Interviewer: The target is tubulin-specific chaperone A from Anaeramoeba flamelloides: MSNSVKQIRIKTGACKRLYKEKKYYEMEATKQENKIKELRNKNTDQYTINKQEEILQETRSMIPDCVNRLENYYEGLVELVENERENAEVNQTTQYKDALEIIEEVKQLFD

The starting binder is a nanobody, numbered sequentially along its chain: QVQLQESGGGLVQAGGSLRLSCAASGNTIGTGRVGWYRQAPGKEREFVAAIYGSGRTKYADSVKGRFTISRDNAKNTVYLQMNSLKPEDTAVYYCASAGKYYWGQGTQVTVSS

Computed backbone of the complex, before any changes:
């Protein structure tokens, strides 16, 4: 496996993991927001609500961290793919094709 | 929790300039990607420009050479300098961060002929 194909595989895997993690934390944040709304509607004590707010804030903090890390891998992956666009030894590999797929999936976060 | 606030919109004559600001509060937006988007009446929201954590920038073709995005990390603020404005630039301008997870409320830009 060429160094370019190896780096493409590594960055593709990182993009996939971080994209999936971002989606999980978004879902978890929404669930936590709804839980807090229900507790407030029931006039739950402030200590209990404060604990749930802490959990929400922790969950929310993971989203930008995932996106910042995803940005780095995504930008590097786009550069690698563009550099090898006309290289048949690379552009026909499954790693290159998988990279194109994740690039297209992640692109909407940024454009 | 991150909150975004756009400012700097207004009415300007064609050929004029405006500078939009996207100020953020919270821990993480100042190091990540921030994008500007706009939505004209009756149209879908469209990408305008972005600045990445690395400092790299990207622009929609319709604004290249006229708009410049920049970041002041000390102020946790991203700017959009809009020059040579045209009536077709009229829209509500939004900033977004964390992969469009956080959005501002928008600021109106109106370019008269």
């Amino acid at each position: 496996m060429s160094n370019s194909v190896k780096q493409i595989r590594i960055k593709t895997g990182a993009c996939k993991r971080l994209y999936k993690e971002k989606k999980y934390y978004e879902m978890e944040a929404t669930k936590q927001e709804n839980k807090i709304k229900e507790l407030r509607n029931k006039n739950t004590d402030q200590y209990t609500i404060n604990k749930q707010e802490e959990i929400l804030q922790e969950t929310r903090s993971m989203i930008p961290d995932c996106v910042n890390r995803l940005e780095n891998y995504y930008e590097g992956l786009v550069e690698l793919v563009e550099n090898e666009r006309e290289n048949a030894e690379v552009n026909q590999t499954t790693q290159y094709k998988d990279a194109l797929e994740i690039i297209e999936e992640v692109k909407q976060l940024f454009d | 929790q991150v909150q975004l606030q756009e400012s700097g919109g207004g009415l300007v004559q064609a050929g004029g300039s405006l500078r939009l600001s996207c100020a953020a509060s919270g821990n993480t937006i100042g190091t990540g990607r921030v994008g500007w988007y706009r939505q004209a009446p009756g149209k879908e929201r469209e990408f305008v420009a972005a600045i990445y954590g690395s400092g790299r920038t990207k622009y929609a073709d319709s604004v290249k050479g006229r708009f410049t995005i920049s970041r002041d990390n000390a102020k946790n603020t991203v700017y959009l300098q809009m020059n040579s404005l045209k009536p077709e630039d009229t829209a509500v301008y939004y900033c977004a961060s964390a992969g469009k997870y956080y959005w501002g409320q928008g600021t109106q830009v109106t370019v008269s002929s």

Designer: Every structure and effect discussed here is a computed prediction, with no binding measurements behind it.

Interviewer: The first variant is G32F+R33M+Y101M. In the binder's CDR1, G32 grazes target N68 and E71, while R33 hydrogen-bonds to and packs against target E71 and F110. Y101, in CDR3, rests on target I63. Should I expect binding to stay intact, or change?

Designer: It is predicted to change for the worse, with no reliable bound structure. Losing arginine's polar tip may matter, but the mutations can't be separated. The starting design remains the reference for comparison.

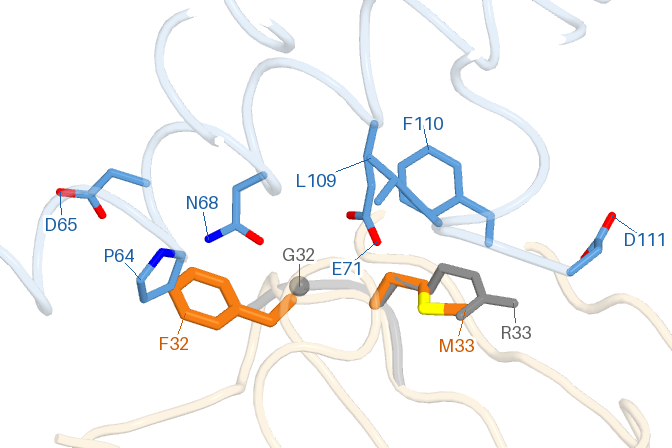
R33M and G32F near target N68, E71 and F110, with old side chains gray, new ones orange and target residues blue. Only one of the repeated predictions is pictured each time, with dashes for its possible hydrogen bonds; the description keeps to bonds found in a majority of the models.

Interviewer: Next is G32S+G99M+K100Q. In CDR3, G99 lightly touches target V67 and L109, and K100 hydrogen-bonds to the backbone of target D111. Is this likely to make the binder stickier?

Designer: No, likely less sticky, and its placement is uncertain. Methionine might crowd the space glycine occupied, and glutamine lacks lysine's charge, though neither is tested alone.

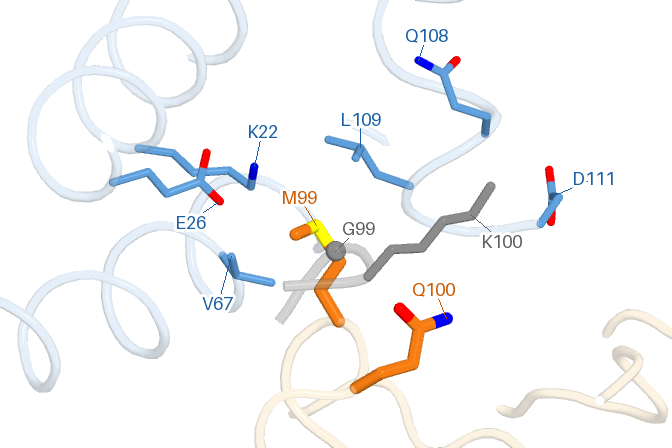
G99M and K100Q near target V67, L109 and D111.

Interviewer: G32S+Y101N+Y102F alters position 32 and the CDR3 tyrosines lying against target I63 and P64. Would it compromise the binder's hold?

Designer: Yes, it probably would. No convincing complex emerges. Asparagine offers less surface than tyrosine to this nonpolar stretch of helix, which could be part of the cost.

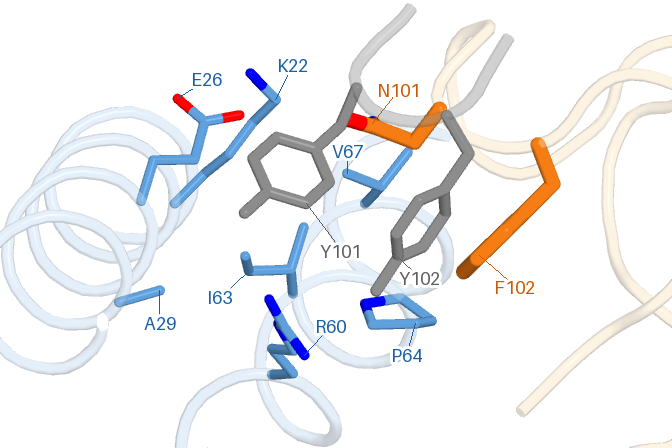
Y101N and Y102F near target I63 and P64.

Interviewer: T31, in CDR1, has no lasting contact with the target. Describe the change in predicted affinity from T31E.

Designer: Predicted affinity holds roughly steady. The glutamate finds no stable partner either, which probably explains why its charge is tolerated. Binder S54 picks up a hydrogen bond to target E75, without an evident benefit, and the mutation is not kept.

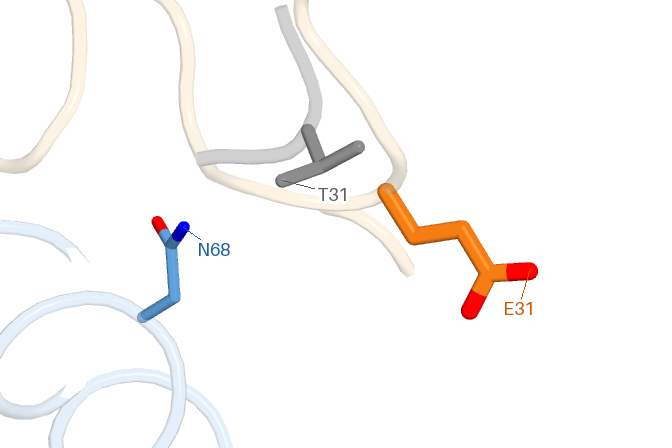
T31E near target N68.

Interviewer: G99P+K100A+Y102L changes CDR3 residues that meet target V67 and L109, D111, and P64, respectively. If the binder carried these, would binding get stronger?

Designer: No, it is expected to weaken, and the model can't settle on a binding position. Alanine cannot make a side-chain hydrogen bond, and proline restricts the loop, so several causes are plausible.

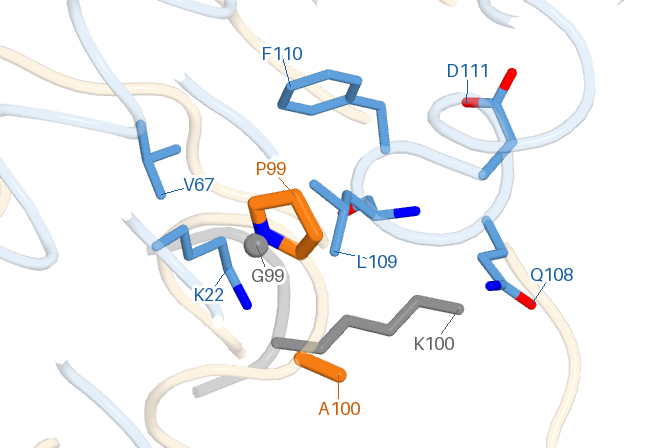
K100A and G99P near target V67, L109 and D111.

Interviewer: Take G99P alone, replacing the glycine that skims target V67 and L109. Does that leave binding intact, or change it?

Designer: The prediction is a change for the worse, again without a trustworthy structure. Glycine allows backbone angles that proline forbids, and CDR3 may need that freedom to fit against the target.

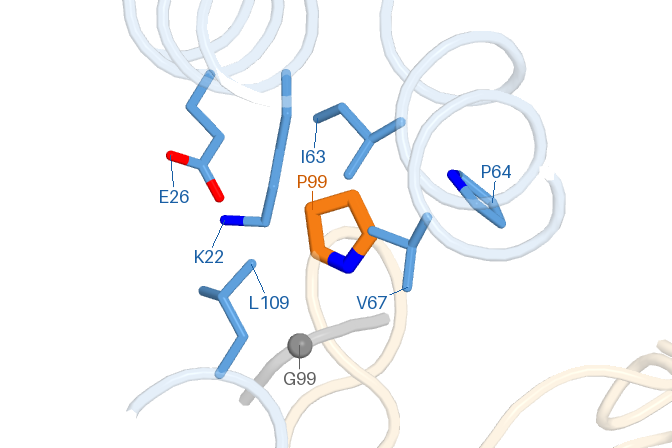
G99P near target P64, V67 and L109.

Interviewer: G32H adds a side chain where the CDR1 glycine just brushes target N68 and E71. Is it likely to make the binder stickier?

Designer: Yes, likely much stickier, and this variant becomes the reference. H32 packs against target N68. Binder Y37, in the framework, now packs on target F110 and hydrogen-bonds to its backbone, while binder S54 bonds to target E75. Histidine's compact, polar ring seems to suit the asparagine beside it, and filling that space may seat the whole binder better.

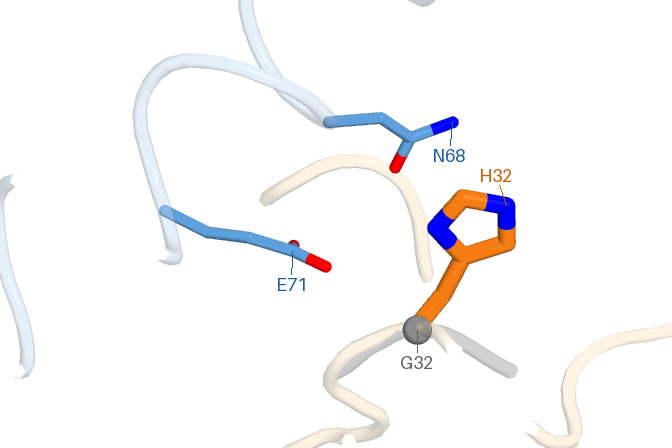
G32H near target N68 and E71.

Interviewer: With H32 in place, consider R33W. The arginine lies against target E71 and F110, bonding to E71 through its own backbone and also to the backbone of F110. Would tryptophan compromise the hold?

Designer: Yes, probably severely, and no dependable complex is found. In these surroundings, a rigid ring may be unable to replace a flexible, charged side chain that reaches the target's backbone.

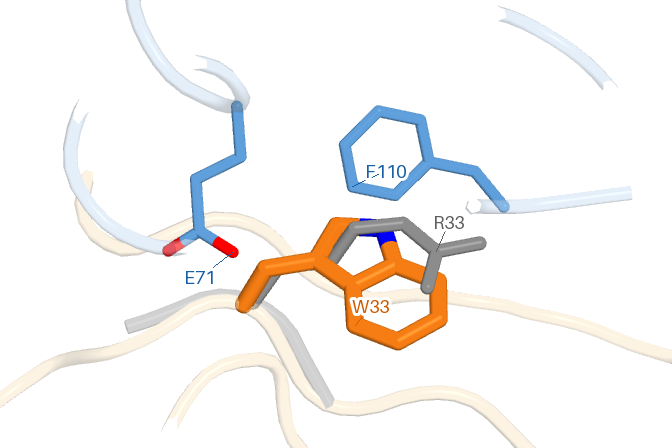
R33W near target E71 and F110.

Interviewer: R33I+Y101F+Y102S replaces that same arginine, plus Y101, now against target I63 and P64, and Y102, against P64. What happens to predicted affinity?

Designer: It falls sharply, and the binder has no well-defined placement. Isoleucine lacks arginine's reach and serine lacks tyrosine's ring, so lost packing is plausible, but I can't assign it to one mutation.

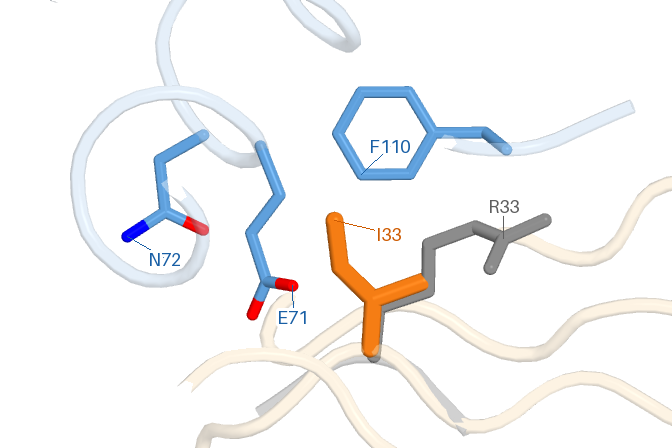
R33I near target E71 and F110.

Interviewer: Y52, in CDR2, packs against target E75. If the binder carried Y52F, would binding get stronger?

Designer: No, the model has it weakening. F52 still rests on target E75, but binder Y37 stops packing on target F110, and binder K100 loses a backbone-to-backbone hydrogen bond with target L109. Removing the hydroxyl may shift how the binder sits, though the local contacts don't show why.

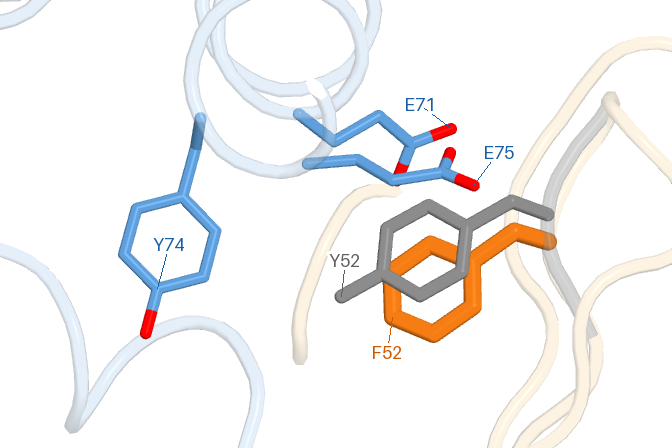
Y52F near target E71, Y74 and E75.

Interviewer: R33W+Y52F+K58N combines the substitutions at 33, by target E71 and F110, and 52, by target E75, with one at CDR2's K58, which forms a salt bridge with target D111. Should I expect binding to stay intact, or change?

Designer: Expect a change for the better, making this the new reference. W33 keeps the backbone hydrogen bond to target E71 and packs on F110, while F52 now spreads across target E71, Y74, E75 and F110. N58 has no steady contact. Binder Y37 moves its packing and hydrogen bond from target F110 to D111, and the backbone of binder G53 bonds to target E71.

Interviewer: How can that be, when two of those mutations were unfavorable alone?

Designer: The rings at 33 and 52 may work together, forming an aromatic cluster with target F110 and Y74, while removing K58 may free D111 for Y37. That is inference, since K58N never appears by itself, so the credit belongs to the combination.

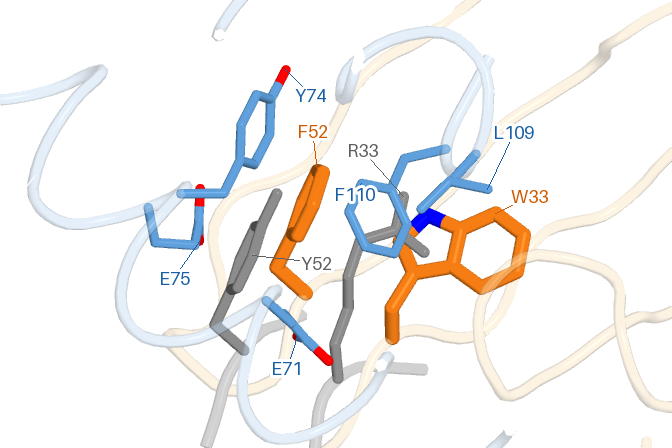
Y52F and R33W near target E71, Y74, E75 and F110.

Interviewer: Now R56M+G99N+Y101I. In CDR2, R56 forms a salt bridge with target E75. G99 skims target V67, L109 and F110, and Y101 covers target I63 and P64. Is this variant likely to be stickier?

Designer: No, likely far less sticky, with no credible bound arrangement. Methionine can't form the salt bridge, and the CDR3 changes give up a glycine and an aromatic ring. Any of these could contribute.

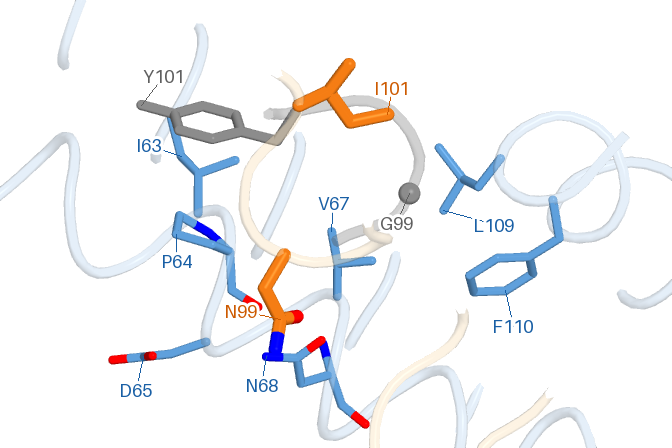
Y101I and G99N near target I63, P64, V67 and L109.

Interviewer: K100 now hydrogen-bonds to the backbone of target Q108 and D111 and packs against L109. Would K100H compromise the hold?

Designer: Very likely, and badly. The model no longer places the binder with confidence. Histidine is shorter and mostly neutral, so it probably can't reproduce the way lysine lies along L109 and reaches the target's chain end.

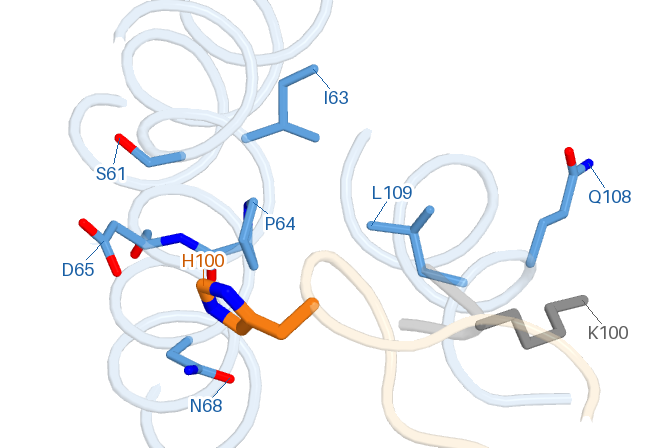
K100H near target P64, Q108 and L109.

Interviewer: In A50M+G53E+Y101H, CDR2's A50 just touches target F110, G53 bonds through its backbone to target E71, and Y101 sits on target I63 and P64. Describe the change in predicted affinity.

Designer: It drops steeply, leaving no reliable structure to inspect. A glutamate near target E71 could be repelled, methionine could crowd F110, and histidine is a more polar cover for I63. Their separate effects are unknown.

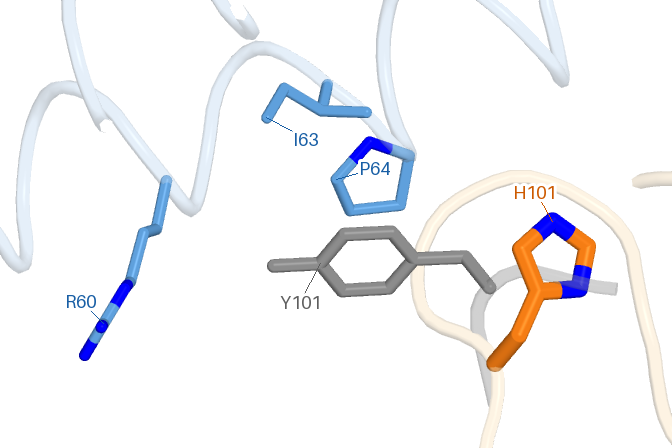
Y101H near target R60, I63 and P64.

Interviewer: H32K+G53H+S54Y changes the binder residues that pack on target N68, bond to E71 and bond to E75, respectively. Would binding get stronger?

Designer: No, it is predicted to be much weaker. K32 only brushes target N68, E71 and N72. H53 retains the backbone bond to E71, and Y54 packs on E75 and bonds to it through its backbone. Binder R56 switches its salt bridge from target E75 to E82. Looser packing at N68 and a rearranged CDR2 may outweigh what the tyrosine adds.

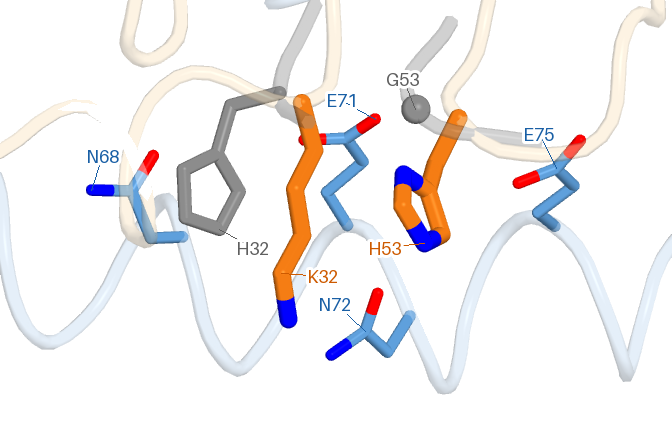
H32K and G53H near target N68, E71, N72 and E75.

Interviewer: G99P comes up again, on the current reference, where the glycine lightly touches target V67, L109 and F110. Should I expect binding to stay intact here, or change?

Designer: Expect it to become much worse. P99 does pack against target V67, L109 and F110, but neighboring K100 loses its packing on L109. The ring probably constrains the loop at lysine's expense, so added hydrophobic contact need not be a net gain.

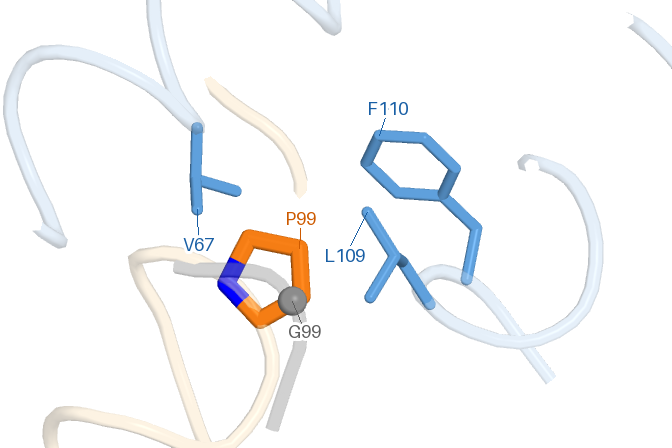
G99P near target V67, L109 and F110.

Interviewer: In H32F+W33R+G53R, H32 starts against target N68, W33 against target F110, and the backbones of W33 and G53 bond to target E71. Is the variant likely to be stickier?

Designer: No, likely much less so. F32 hardly reaches target N68. R33 packs on target E71 and F110, and R53 only grazes N72 and E75, with both backbone bonds to E71 gone, although binder G99 gains one. Binder F52 loses E71, and Y37 leaves target D111 to bond with F110's backbone. Positive charge near the target's glutamates apparently doesn't make up for the disturbed fit.

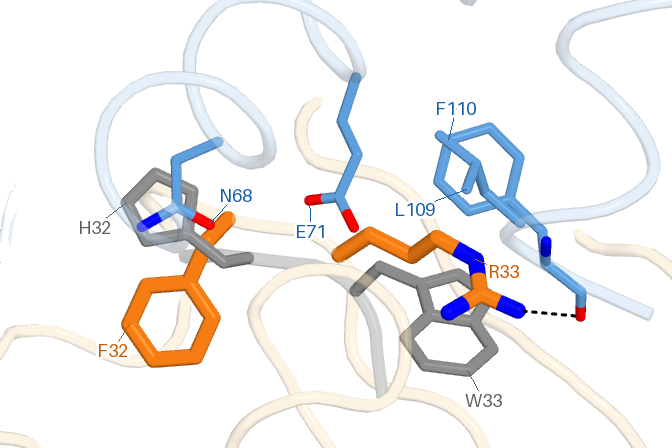
W33R and H32F near target N68, E71 and F110.

Interviewer: W33R+F52R+K100R puts arginines where W33 meets target E71 and F110, F52 spans target E71, Y74, E75 and F110, and K100 meets target Q108, L109 and D111. Would that compromise the hold?

Designer: Yes, a large loss is predicted, and the binding position is unresolved. Removing both rings would dismantle the proposed aromatic cluster, though the bulkier tip at 100 could also contribute.

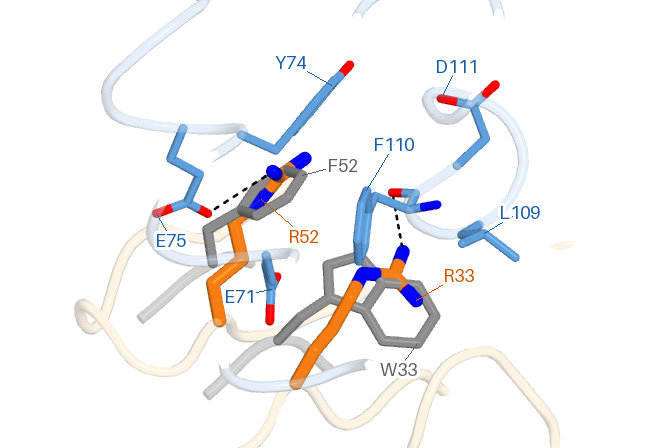
W33R and F52R near target E71, Y74, E75 and F110.

Interviewer: H32Y exchanges the ring resting on target N68 for another. How does predicted affinity respond?

Designer: It falls a long way, and no convincing complex forms. Tyrosine may be too long for the space, or may lack the polar fit of histidine's ring nitrogens. Being aromatic is evidently not enough.

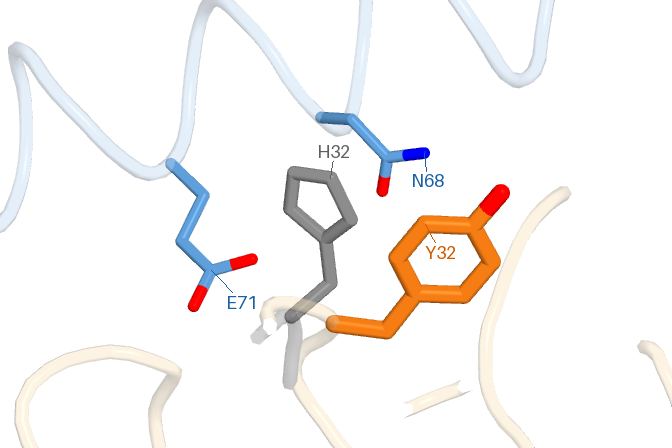
H32Y near target N68 and E71.

Interviewer: Which design comes out best overall?

Designer: The one carrying G32H+R33W+Y52F+K58N. It is predicted to bind far better than the start, with a confidently modelled interface.

Its sequence is: QVQLQESGGGLVQAGGSLRLSCAASGNTIGTHWVGWYRQAPGKEREFVAAIFGSGRTNYADSVKGRFTISRDNAKNTVYLQMNSLKPEDTAVYYCASAGKYYWGQGTQVTVSS

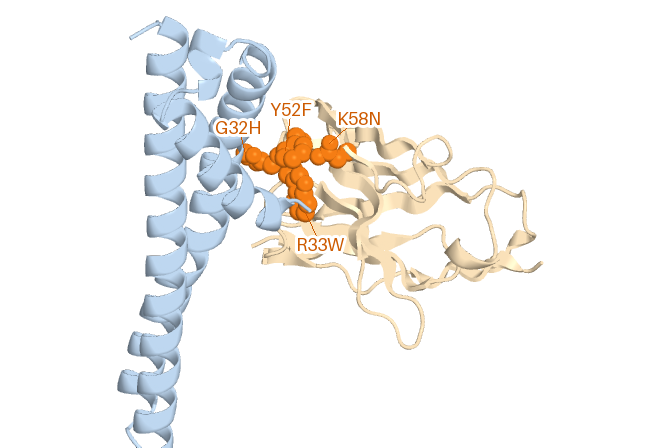
The final complex, with the target pale blue, the binder pale orange and the side chains that differ from the start as orange spheres.

Interviewer: What does this target want from a binder?

Designer: Along the target's helix, the predictions favor histidine at binder position 32 against N68, backbone hydrogen bonds from binder 33 and 53 to E71, and polar partners for E75, here S54 and R56. Around target F110 and Y74, they favor tryptophan at 33 and phenylalanine at 52, introduced together with asparagine at 58.

At the target's chain end, the favored design sets framework Y37 and F47 against D111 and keeps the long, charged K100 along L109, bonding to the backbone of Q108 and D111. Binder A98, Y101 and Y102 cover the nonpolar patch at target I63 and P64, though these are never varied singly. Position 31 appears tolerant.

The predictions argue against proline at 99, histidine at 100, tyrosine at 32, and making either aromatic substitution at 33 or 52 alone. With less certainty, since other mutations always accompany them, they also disfavor larger residues at 53 and replacing the CDR3 tyrosines.